A protein surface rich in carboxylates poses an awkward problem for a binder, because covering an aspartate or glutamate strips away water that polar partners must replace. The site considered here, on a DM13 domain-containing protein from Candidatus Peregrinibacteria, combined acidic loops with strands bearing both charged and hydrophobic side chains. The binder was an antibody Fv. All structures and binding effects below are model predictions, and experiments might show something different.

Target sequence: MKKTLIASVALLTLTACQGKSGNEQELSYLLENPLFAERYSEAMVDTMVELEIYEDPITNDEAKMKIIDKTKEKWLEVAQKSRADQRNGSKGSFTAIKEFTTGEVLFSDGKIYISPDFVSAPGPSLHFFLSTVVDPRDAAFPDETAIDIGLMRSNLGTSRYDVTTDVEPIKYRTLVLFDTELERIYGFAQISPLYK

Starting Fv: VH: QVQLQQPGAELVKPGASVKLSCKASGYTLTDFFIHWVKQRPGRGLEWIGRIYFSLGSAAYNEKFKSKATLTVDKPSSTAYMALSSLTSADSAVYYCARQAVIHDFGLGYWGQGTTLTVSS VL: QAVVTQESALTTSPGETVTLTCRSSTGAVTDDNLANWVQEKPDHLFTGLIGGTSNRVPGVPARFSGSLIGDKAALTITGGQTEDEAIYFCALLYSGTRVFGGGTKLTVL

Structure prediction before any mutation:
């Protein structure tokens, strides 16, 4: 029994190390994205509230109602924090140019976060670029300020990208989805702070 | 240490074309642009264009759009500028210069220039 | 099209501070113009000093600094040295096109 538990713990640590590339689908990782955390937390609270509104039989169990109430309290705090994190960053929405591109972007604490409702047309070499230009169509792209922040990880749903140091979010106000082989601007998002 | 190597001189006839080379050495993993600049005696510098080295995406001064074509050959770490329909006005020293994409955005490293002479 | 204007010549002495300016015909110079400063020494030896208005290229001595002063880009040499005698060009970016100024010949006596 104890030797089997020790082997299970070691397997869990090995699985965690080997699963670093798969970490990106775990809920705890997704909740680090404020755009995701807001939507998930609101859905959690709504689900708990609907149990009460529709008088689900579970609400007659006092122990379960305490869990429901604690869950609402916890996830209201998560929603509040996720909204605060967004207010402290810079946000924008994609404008489609040559190809279908939708969703929202948050630039905060040296990271680019992509919203859960992100969808783009696929391409052979899609990268996100940050740039200081307002509209990437106004000059040849990549422009002189454009920074390649990496290959797009998914054409569907949330993702995040680390941005190198020394990038000022107020100056780097445009995220461009660009295919480096087709030399084609799919879409872009203009990113601005809410207040500053 | 970044170095840009250019041939010292090219002699060509009017109406011909020439392809000037700029070999980059000391390359880092940082992306960069190669800019091309024209200098005639007693005159300032004229910007011809630039090319994003890793992608081959070029932009041009409108004055030079029909004159110059910028390309890269990544395996040899070499940028090229082709000049067409040469006239005596094209006789000049042509420089390549490297601009890092991040950090300083400066034209930090220059080749020694290629002197192009267009003469019969 | 845009014209970039610099002082034609300036004189300084070793140890003194000198400021070179770079004016745009289109209006005030801003950070969006990504001002670049380049030094030309004899025998066509070009070295970049400053990019992005104020960012010193690695290896450039700390006595060189870039800034915006009023409506112009500026290169300041603090405690100039005799080897700083050179021609200094600025270049401003306009919608993806670079325009060089005419250059300032700095004499150090």
């Amino acid at each position: 029994m104890k030797k089997t538990l020790i082997a299970s713990v070691a397997l869990l640590t090995l699985t965690a190390c080997q699963g670093k590339s798969g970490n990106e689908q775990e809920l705890s990782y997704l909740l680090e994205n404020p755009l995701f955390a807001e939507r998930y937390s609101e859905a959690m609270v709504d689900t708990m509230v609907e149990l009460e509104i529709y008088e689900d039989p579970i609400t007659n169990d006092e122990a379960k109602m305490k869990i429901i109430d604690k869950t609402k309290e916890k996830w209201l705090e998560v929603a509040q924090k996720s909204r605060a994190d967004q207010r402290n960053g810079s946000k924008g929405s994609f404008t489609a140019i040559k190809e279908f591109t939708t969703g929202e972007v948050l630039f905060s604490d040296g990271k680019i976060y992509i919203s859960p409702d992100f969808v783009s047309a696929p391409g052979p070499s899609l990268h996100f670029f940050l740039s200081t230009v307002v509209d990437p169509r106004d000059a040849a792209f990549p422009d002189e300020t454009a920074i390649d922040i990496g290959l797009m990880r998914s054409n569907l749903g949330t993702s995040r990208y680390d941005v190198t140091t020394d990038v000022e979010p107020i100056k780097y106000r445009t995220l461009v989805l660009f295919d480096t082989e087709l030399e084609r601007i799919y879409g872009f998002a203009q990113i601005s702070p809410l207040y500053k | 240490q970044v170095q840009l190597q250019q041939p010292g001189a090219e002699l060509v006839k009017p109406g011909a074309s020439v392809k000037l080379s700029c070999k980059a050495s000391g390359y880092t993993l940082t992306d960069f642009f190669i800019h091309w600049v024209k200098q005639r005696p007693g005159r300032g510098l004229e910007w011809i264009g630039r090319i994003y080295f890793s992608l081959g995406s070029a932009a041009y001064n409108e004055k030079f759009k029909s004159k110059a074509t910028l390309t890269v050959d990544k395996p040899s770490s070499t940028a090229y500028m082709a000049l067409s329909s040469l006239t005596s006005a094209d006789s000049a020293v042509y420089y390549c210069a490297r601009q890092a994409v991040i950090h300083d955005f400066g034209l930090g490293y220059w080749g020694q220039g290629t002197t192009l002479t267009v003469s019969s | 099209q845009a014209v970039v204007t610099q002082e034609s010549a300036l004189t300084t002495s070793p140890g003194e501070t000198v400021t070179l300016t770079c004016r745009s015909s289109t209006g005030a110079v801003t950070d969006d113009n990504l001002a670049n400063w380049v030094q030309e020494k004899p025998d066509h030896l070009f070295t970049g000093l400053i990019g992005g208005t104020s960012n010193r290229v690695p290896g450039v001595p700390a006595r060189f600094s870039g800034s915006l002063i009023g409506d112009k880009a500026a290169l300041t040499i603090t405690g100039g040295q005799t080897e700083d005698e050179a021609i200094y060009f600025c270049a401003l970016l306009y919608s993806g096109t670079r325009v060089f100024g005419g250059g300032t010949k700095l004499t150090v006596l």

Numbering runs sequentially along each chain. Antibody residues are labelled heavy or light, and unlabelled residues belong to the target.

In the starting model, Glu144 formed a salt bridge with light Arg98 and a hydrogen bond with heavy Gln99, and lay against heavy Phe33 and light Leu93. Heavy Arg50 bonded to the backbone of Ala140 and Pro142, heavy Tyr52 and Leu55 rested on Pro142, and heavy Asp31 sat near the like charge of Asp148. Each trial was compared with the baseline, the best design up to that point.

Heavy V101T, in CDR-H3, made a much poorer predicted binder. Heavy Val101 had only grazed Glu144, Ala146 and Ile147, and the variant could not be placed reliably on the target. Threonine swaps a methyl group for a hydroxyl with little change in shape, and such faint contacts did not explain so large a loss.

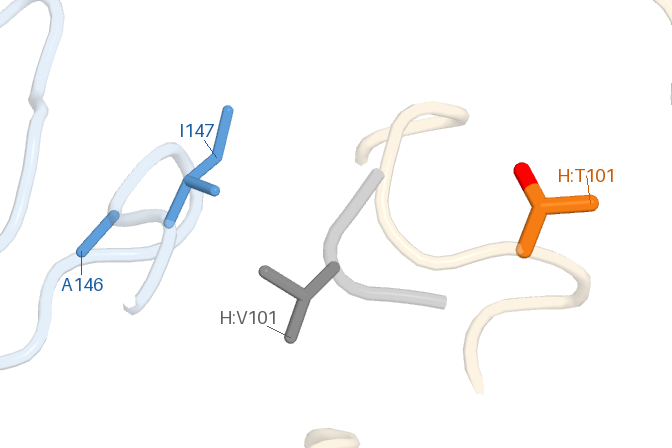
Heavy V101T overlaid on the earlier pose near Ala146 and Ile147, with the old side chain gray, the new one orange and target residues blue. The close-ups each come from a single predicted structure, whose polar contacts are dashed; the discussion ignores those that don't recur across predictions.

With light R98M, in CDR-L3, predicted binding was far weaker. The arginine had paired with Glu144, and the methionine variant had no dependable pose. Methionine is long but uncharged, so the carboxylate probably lost an important partner. The starting design remained the baseline.

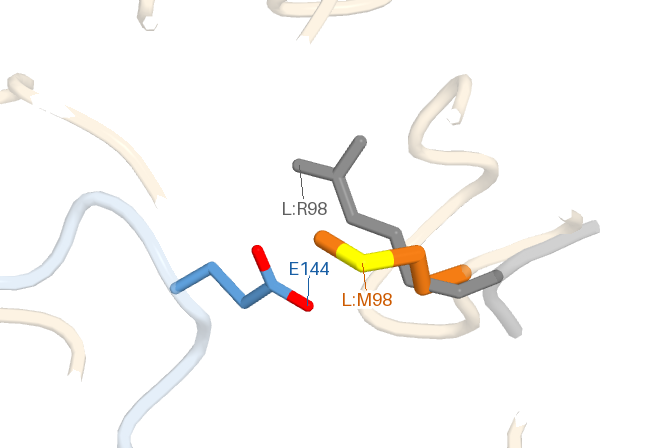
Light R98M overlaid on the earlier pose beside Glu144.

Heavy S57L, in CDR-H2, strengthened the modelled interaction. The serine had hardly reached Phe141, Pro142 and Glu183, whereas leucine packed against Pro142, Thr180 and Glu183. Nearby, heavy Leu55 traded Pro142 for Phe129, and heavy Tyr52 gained a hydrogen bond to the Asp148 backbone. The larger nonpolar side chain seemed to fill space that serine had left empty, and it entered the baseline.

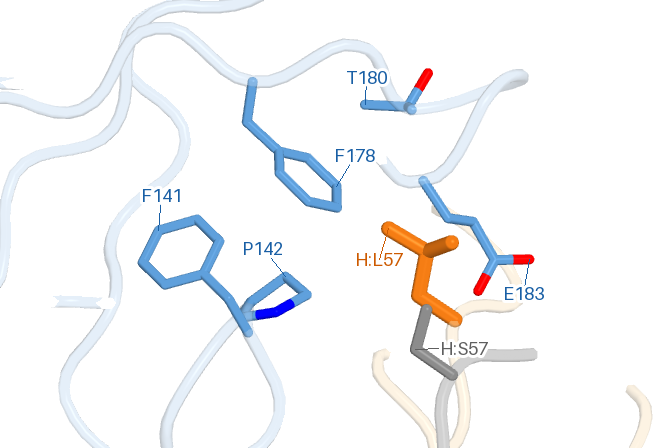
Heavy S57L among Phe141, Pro142, Phe178, Thr180 and Glu183.

Heavy H103P, in CDR-H3, gave a better predicted binder and was also kept. The histidine had made no lasting contact, and the proline merely brushed Asp166, so direct contacts offered little explanation. Proline restricts the backbone and may have steadied the loop in a useful shape.

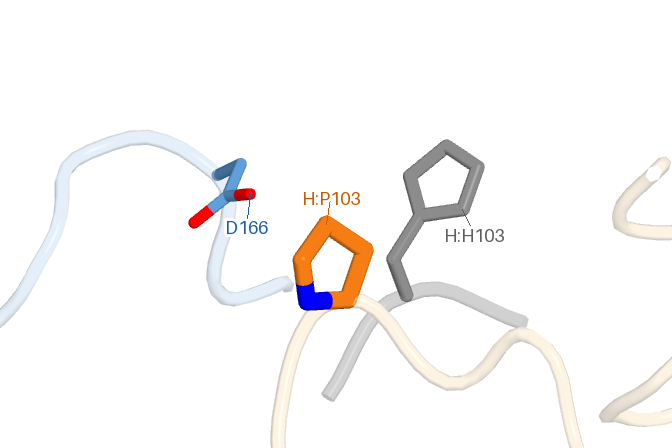
Heavy H103P near Asp166.

Predicted binding was stronger with heavy Y52F + L55H + V101T, which became the baseline. Heavy Phe52 gave up the tyrosine's hydrogen bonds to the backbone of Ala146 and Asp148 but packed on Phe129 as well as Pro142. Heavy His55 left Phe129, stayed against Thr180 and formed a hydrogen bond to the Asp148 side chain, something leucine cannot do. Heavy Thr101 touched the stretch from Glu144 to Ile147 only lightly, where valine had by then been packing on Ile147. Elsewhere, heavy Arg50 gained a salt bridge with Glu144, and heavy Leu57 reached Phe178. No single mutation could take the credit, but the threonine that had fared badly alone was evidently tolerated in this new setting.

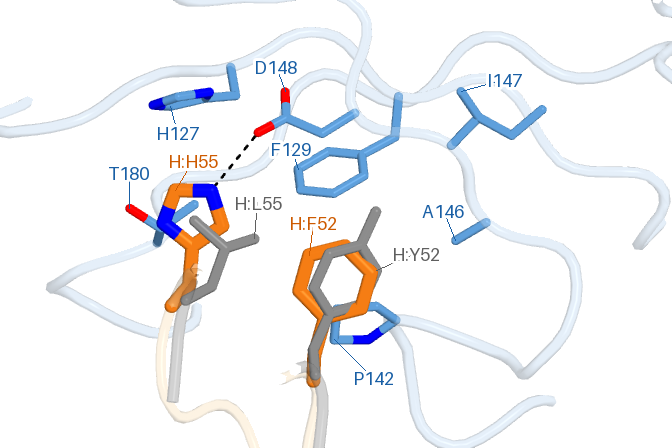
Heavy Y52F + L55H with His127, Phe129, Pro142, Asp148 and Thr180.

Heavy L57F made the modelled interaction much weaker. Phenylalanine met the same residues as leucine, namely Pro142, Phe178, Thr180 and Glu183. However, heavy Phe52 lost Pro142, heavy Arg50 lost its salt bridge, and heavy Gln99 lost its bond to the Glu144 backbone. A salt bridge between light Asp32 and Arg173 did not make up for this. The rigid ring was probably too bulky for the space, disturbing contacts around it.

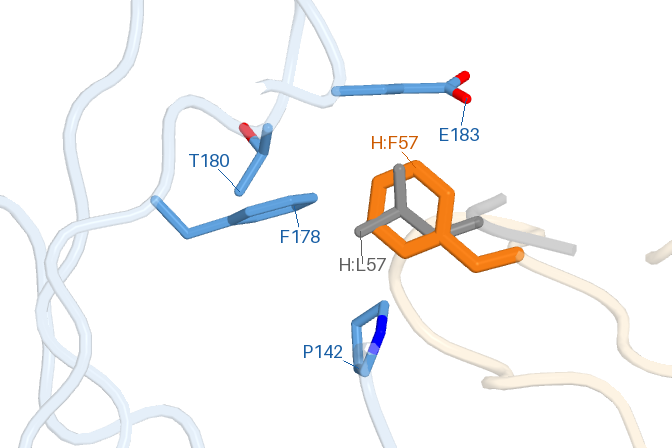
Heavy L57F against Pro142, Phe178, Thr180 and Glu183.

Light S95A, in CDR-L3, was a poorer predicted binder. Both serine and alanine just skimmed Asp138, Ala139 and Ala140. The losses came in the heavy chain, where heavy Asp31 let go of the Asp148 backbone, heavy Arg50 of its salt bridge and heavy Phe52 of Pro142. How removing a hydroxyl had these distant effects was unclear.

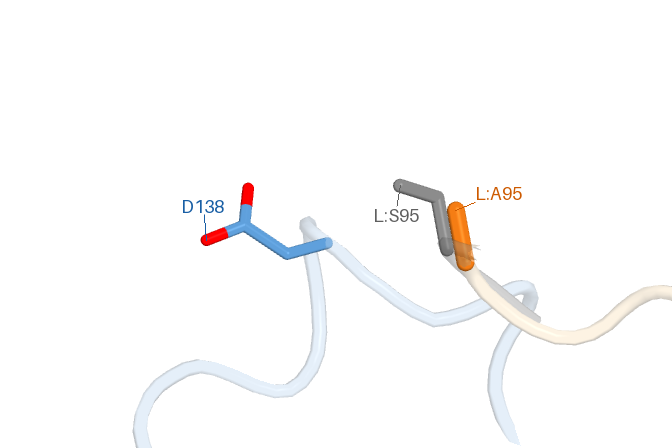
Light S95A beside Asp138.

For heavy R50N + heavy Q99H + light S95W, predicted binding was much weaker. Heavy Arg50 had bonded to the backbone of Ala139, Ala140 and Pro142 while pairing with Glu144, but the short, neutral asparagine barely reached Glu144. Heavy His99 still lay against that glutamate without glutamine's backbone bond, and light Trp95 packed on Asp138. Losing the arginine's network was a plausible cause, although the trial did not separate the mutations.

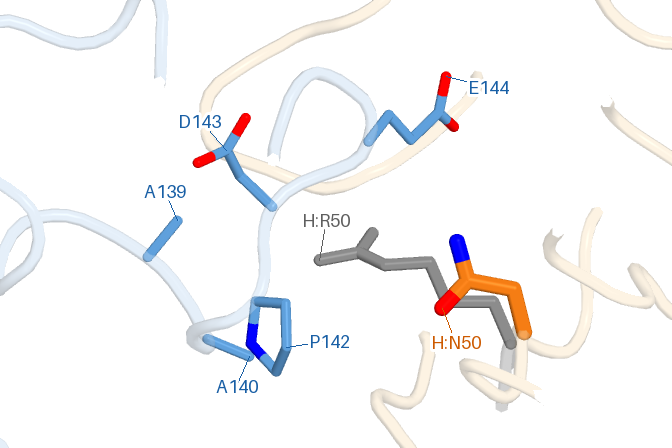
Heavy R50N beside Ala139, Ala140, Pro142, Asp143 and Glu144.

Heavy I102L + heavy F105L + light G96P left predicted binding about the same, and the baseline stood. In CDR-H3, heavy Leu102 kept Ile147 and Val167 and added Asp166, but lost Thr165 and Tyr172. Heavy Leu105 held Thr145 without the phenylalanine's contact with Tyr172. Meanwhile light Pro96 packed on Ala140, which glycine had only grazed, and heavy Thr101 settled against the target and bonded to the Ala146 backbone. Gains and losses appeared to cancel.

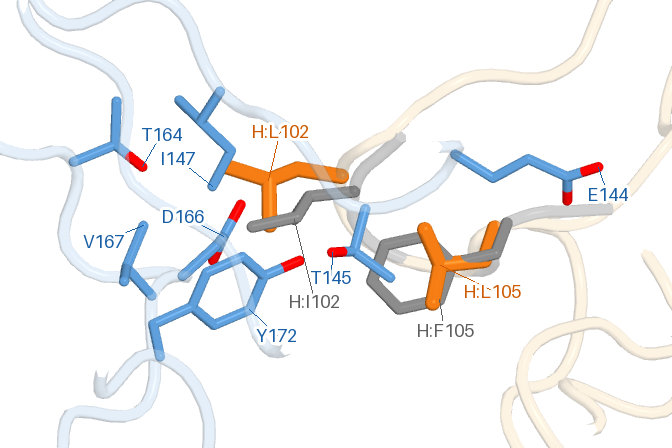
Heavy I102L + F105L with Thr145, Ile147, Asp166, Val167 and Tyr172.

The modelled interaction got stronger with heavy D31N + I102Y + F105W, and all were carried forward. In CDR-H1, heavy Asn31 kept the hydrogen bond to the Asp148 backbone, shed the like charge and packed on Ile147 and Asp148. Heavy Tyr102 lay against Ile147, Asp166, Val167 and Tyr172 and bonded to the backbone of Asp166 and Val167. Heavy Trp105 extended the packing to Thr132 and formed a hydrogen bond with Tyr172. Aromatic rings with polar groups seemed to suit this partly polar surface, though their share could not be separated from the relief of repulsion. The gain came despite heavy Arg50 losing its salt bridge with Glu144.

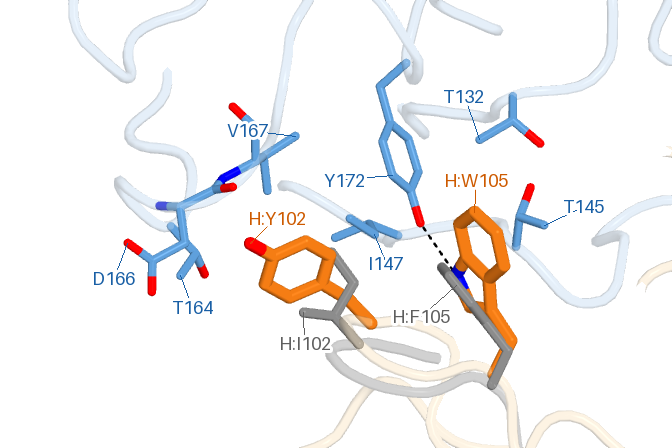
Heavy I102Y + F105W with Thr132, Thr145, Ile147, Asp166, Val167 and Tyr172.

Light L93R, in CDR-L3, produced a far poorer predicted binder. The leucine had packed on Glu144, yet the arginine did not pair with it and instead bonded to Asn60, outside the original site. Heavy Phe52 lost Pro142 and heavy Leu57 lost Phe178. This suggested that the long, charged side chain did not fit and the Fv had shifted.

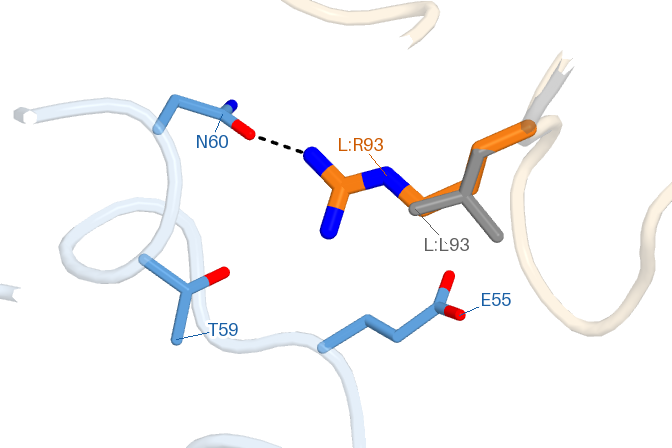
Light L93R near Glu55, Thr59 and Asn60, with the old binder overlaid on the new pose.

Heavy F52V weakened predicted binding greatly. The phenylalanine had spanned Phe129, Pro142 and Asp148, while valine reached only Pro142. Heavy Phe33, Arg50 and His55 also lost packing contacts. Since tyrosine and phenylalanine had both been accommodated, the position appeared to need the reach of an aromatic ring.

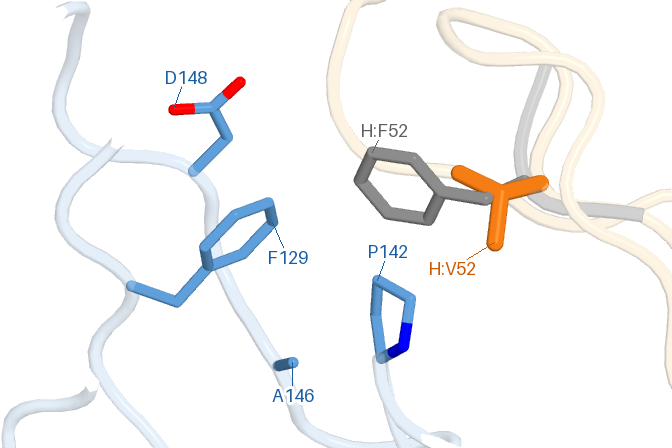
Heavy F52V with Phe129, Pro142, Ala146 and Asp148.

With heavy N31V + heavy T101H + light R98Y, the modelled interaction was far weaker, and no reliable pose emerged. The replaced residues had supplied hydrogen bonds to the Asp148 and Ala146 backbones and the salt bridge with Glu144. Blame could not be assigned, but the result agreed with the earlier cost of removing light Arg98.

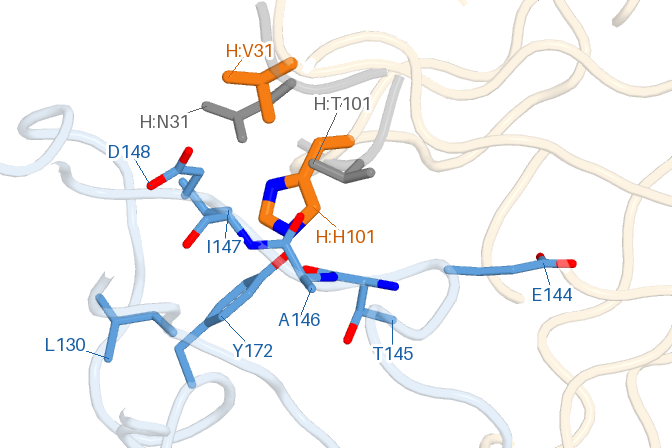
Heavy T101H + N31V overlaid on the earlier pose near Glu144, Ala146, Ile147, Asp148 and Tyr172.

Heavy Q99N, in CDR-H3, was a poorer predicted binder. Glutamine had packed on Glu144 and bonded to its backbone, whereas asparagine made no persistent contact. Heavy Pro103 moved onto Thr145 and Ile147, but heavy Thr101 lost its packing on Glu144 and Thr145. The same amide, one methylene shorter, apparently could not reach.

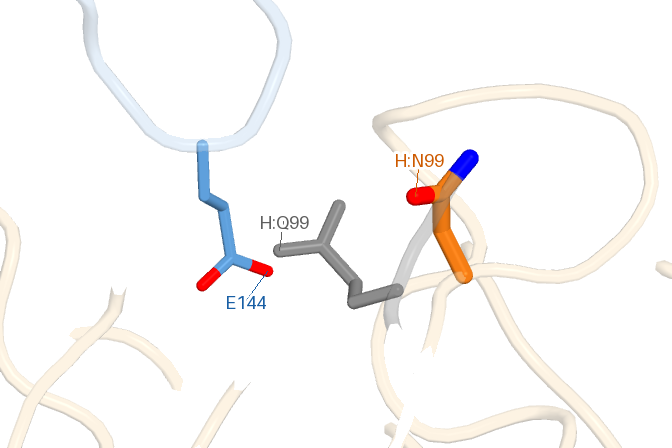
Heavy Q99N beside Glu144.

Predicted binding was much weaker for heavy L57Y + Q99R + T101V, which could not be positioned with confidence. The changes replaced the leucine against Pro142 and Phe178, the glutamine at Glu144 and the threonine along Ala146. Tyrosine may have crowded heavy position 57 as phenylalanine seemed to, but the other mutations could also have been responsible.

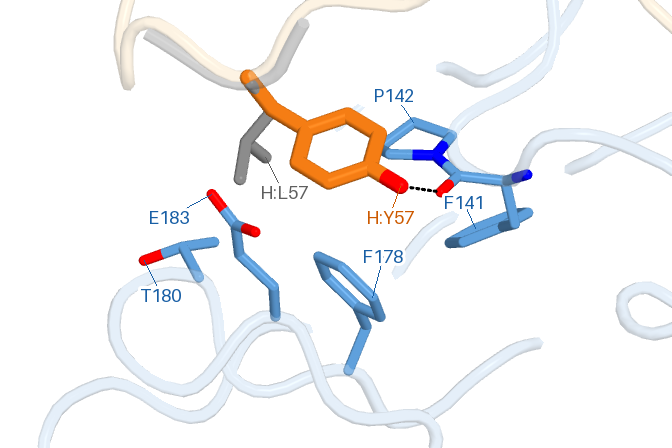
Heavy L57Y with Phe141, Pro142, Phe178, Thr180 and Glu183.

Heavy T101R made a much poorer predicted binder. The threonine had lain along Glu144, Thr145 and Ala146, bonding to the Ala146 backbone and, through its own backbone, to Tyr172. Arginine found no stable contact, and heavy Phe52 and His55 lost Pro142 and His127, respectively. It was probably too large for this spot, despite the acids nearby.

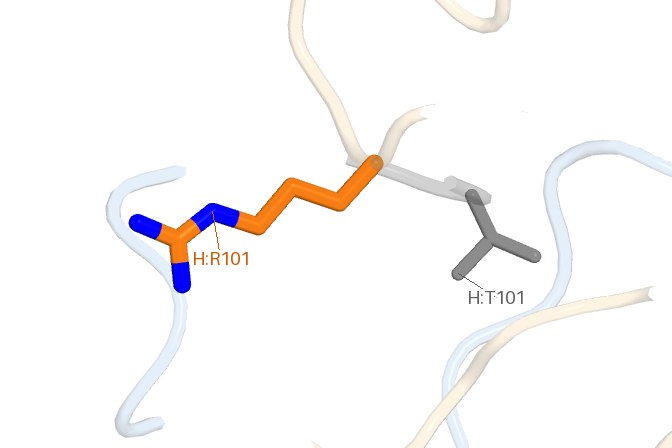
Heavy T101R, with the old binder overlaid on the new pose.

Heavy F33L + heavy Q99F + light L34E left the modelled interaction far weaker, without a trustworthy pose. Heavy Phe33 had covered Pro142, Asp143 and Glu144, heavy Gln99 had held the Glu144 backbone, and light Leu34 had packed on Thr145. A lost ring, a lost amide and a new negative charge beside an acidic loop could each have contributed.

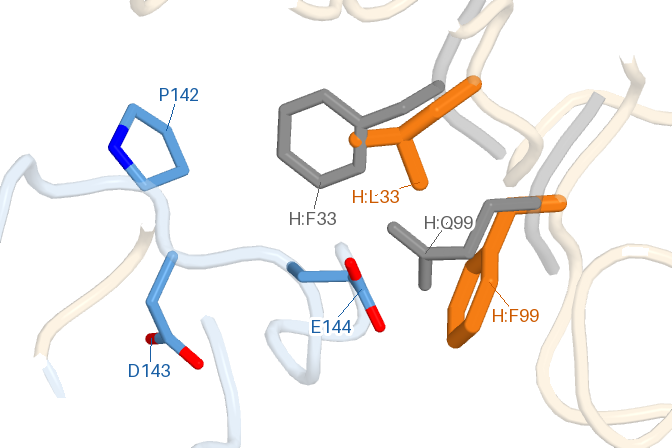
Heavy F33L + Q99F with Pro142, Asp143 and Glu144.

The best design overall carried heavy D31N + Y52F + L55H + S57L + V101T + I102Y + H103P + F105W with the light chain unchanged. It was a far better predicted binder than the start, and its interface was modelled with confidence.

Final Fv: VH: QVQLQQPGAELVKPGASVKLSCKASGYTLTNFFIHWVKQRPGRGLEWIGRIFFSHGLAAYNEKFKSKATLTVDKPSSTAYMALSSLTSADSAVYYCARQATYPDWGLGYWGQGTTLTVSS VL: QAVVTQESALTTSPGETVTLTCRSSTGAVTDDNLANWVQEKPDHLFTGLIGGTSNRVPGVPARFSGSLIGDKAALTITGGQTEDEAIYFCALLYSGTRVFGGGTKLTVL

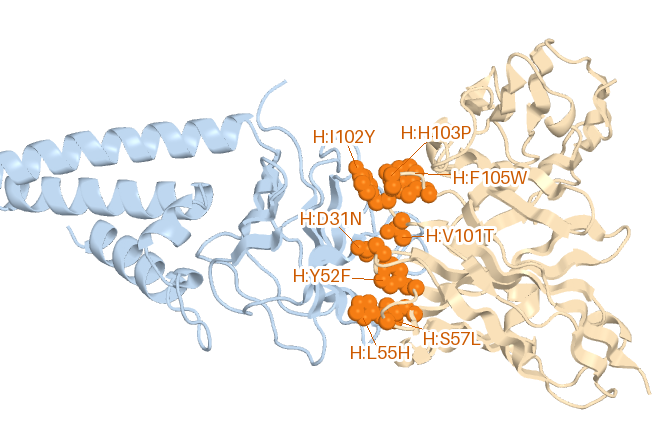
The final complex, with the target pale blue, the binder pale orange and side chains that differ from the start shown as orange spheres.

For this target, the predictions favored a close fit around the loop from Pro142 to Ala146. Light Arg98 supplied the countercharge to Glu144, heavy Gln99 and Arg50 had the length to bond to the loop's backbone, and heavy Phe33 and light Leu93 packed against it. Toward Phe129 and Phe178, the models preferred an aromatic ring at heavy 52 and a medium-sized aliphatic residue at heavy 57. As parts of combined changes, they favored neutral hydrogen-bonding residues at heavy 31 and 55 beside Asp148, and polar aromatics at heavy 102 and 105 near Tyr172. They also favored proline at heavy 103, serine at light 95 and a small residue at heavy 101, where the effect of threonine depended on context. The changes to avoid were removing the charge at light 98, shortening heavy 52 or 99, putting a ring at heavy 57, and adding arginine at light 93 or heavy 101 simply because the site is acidic.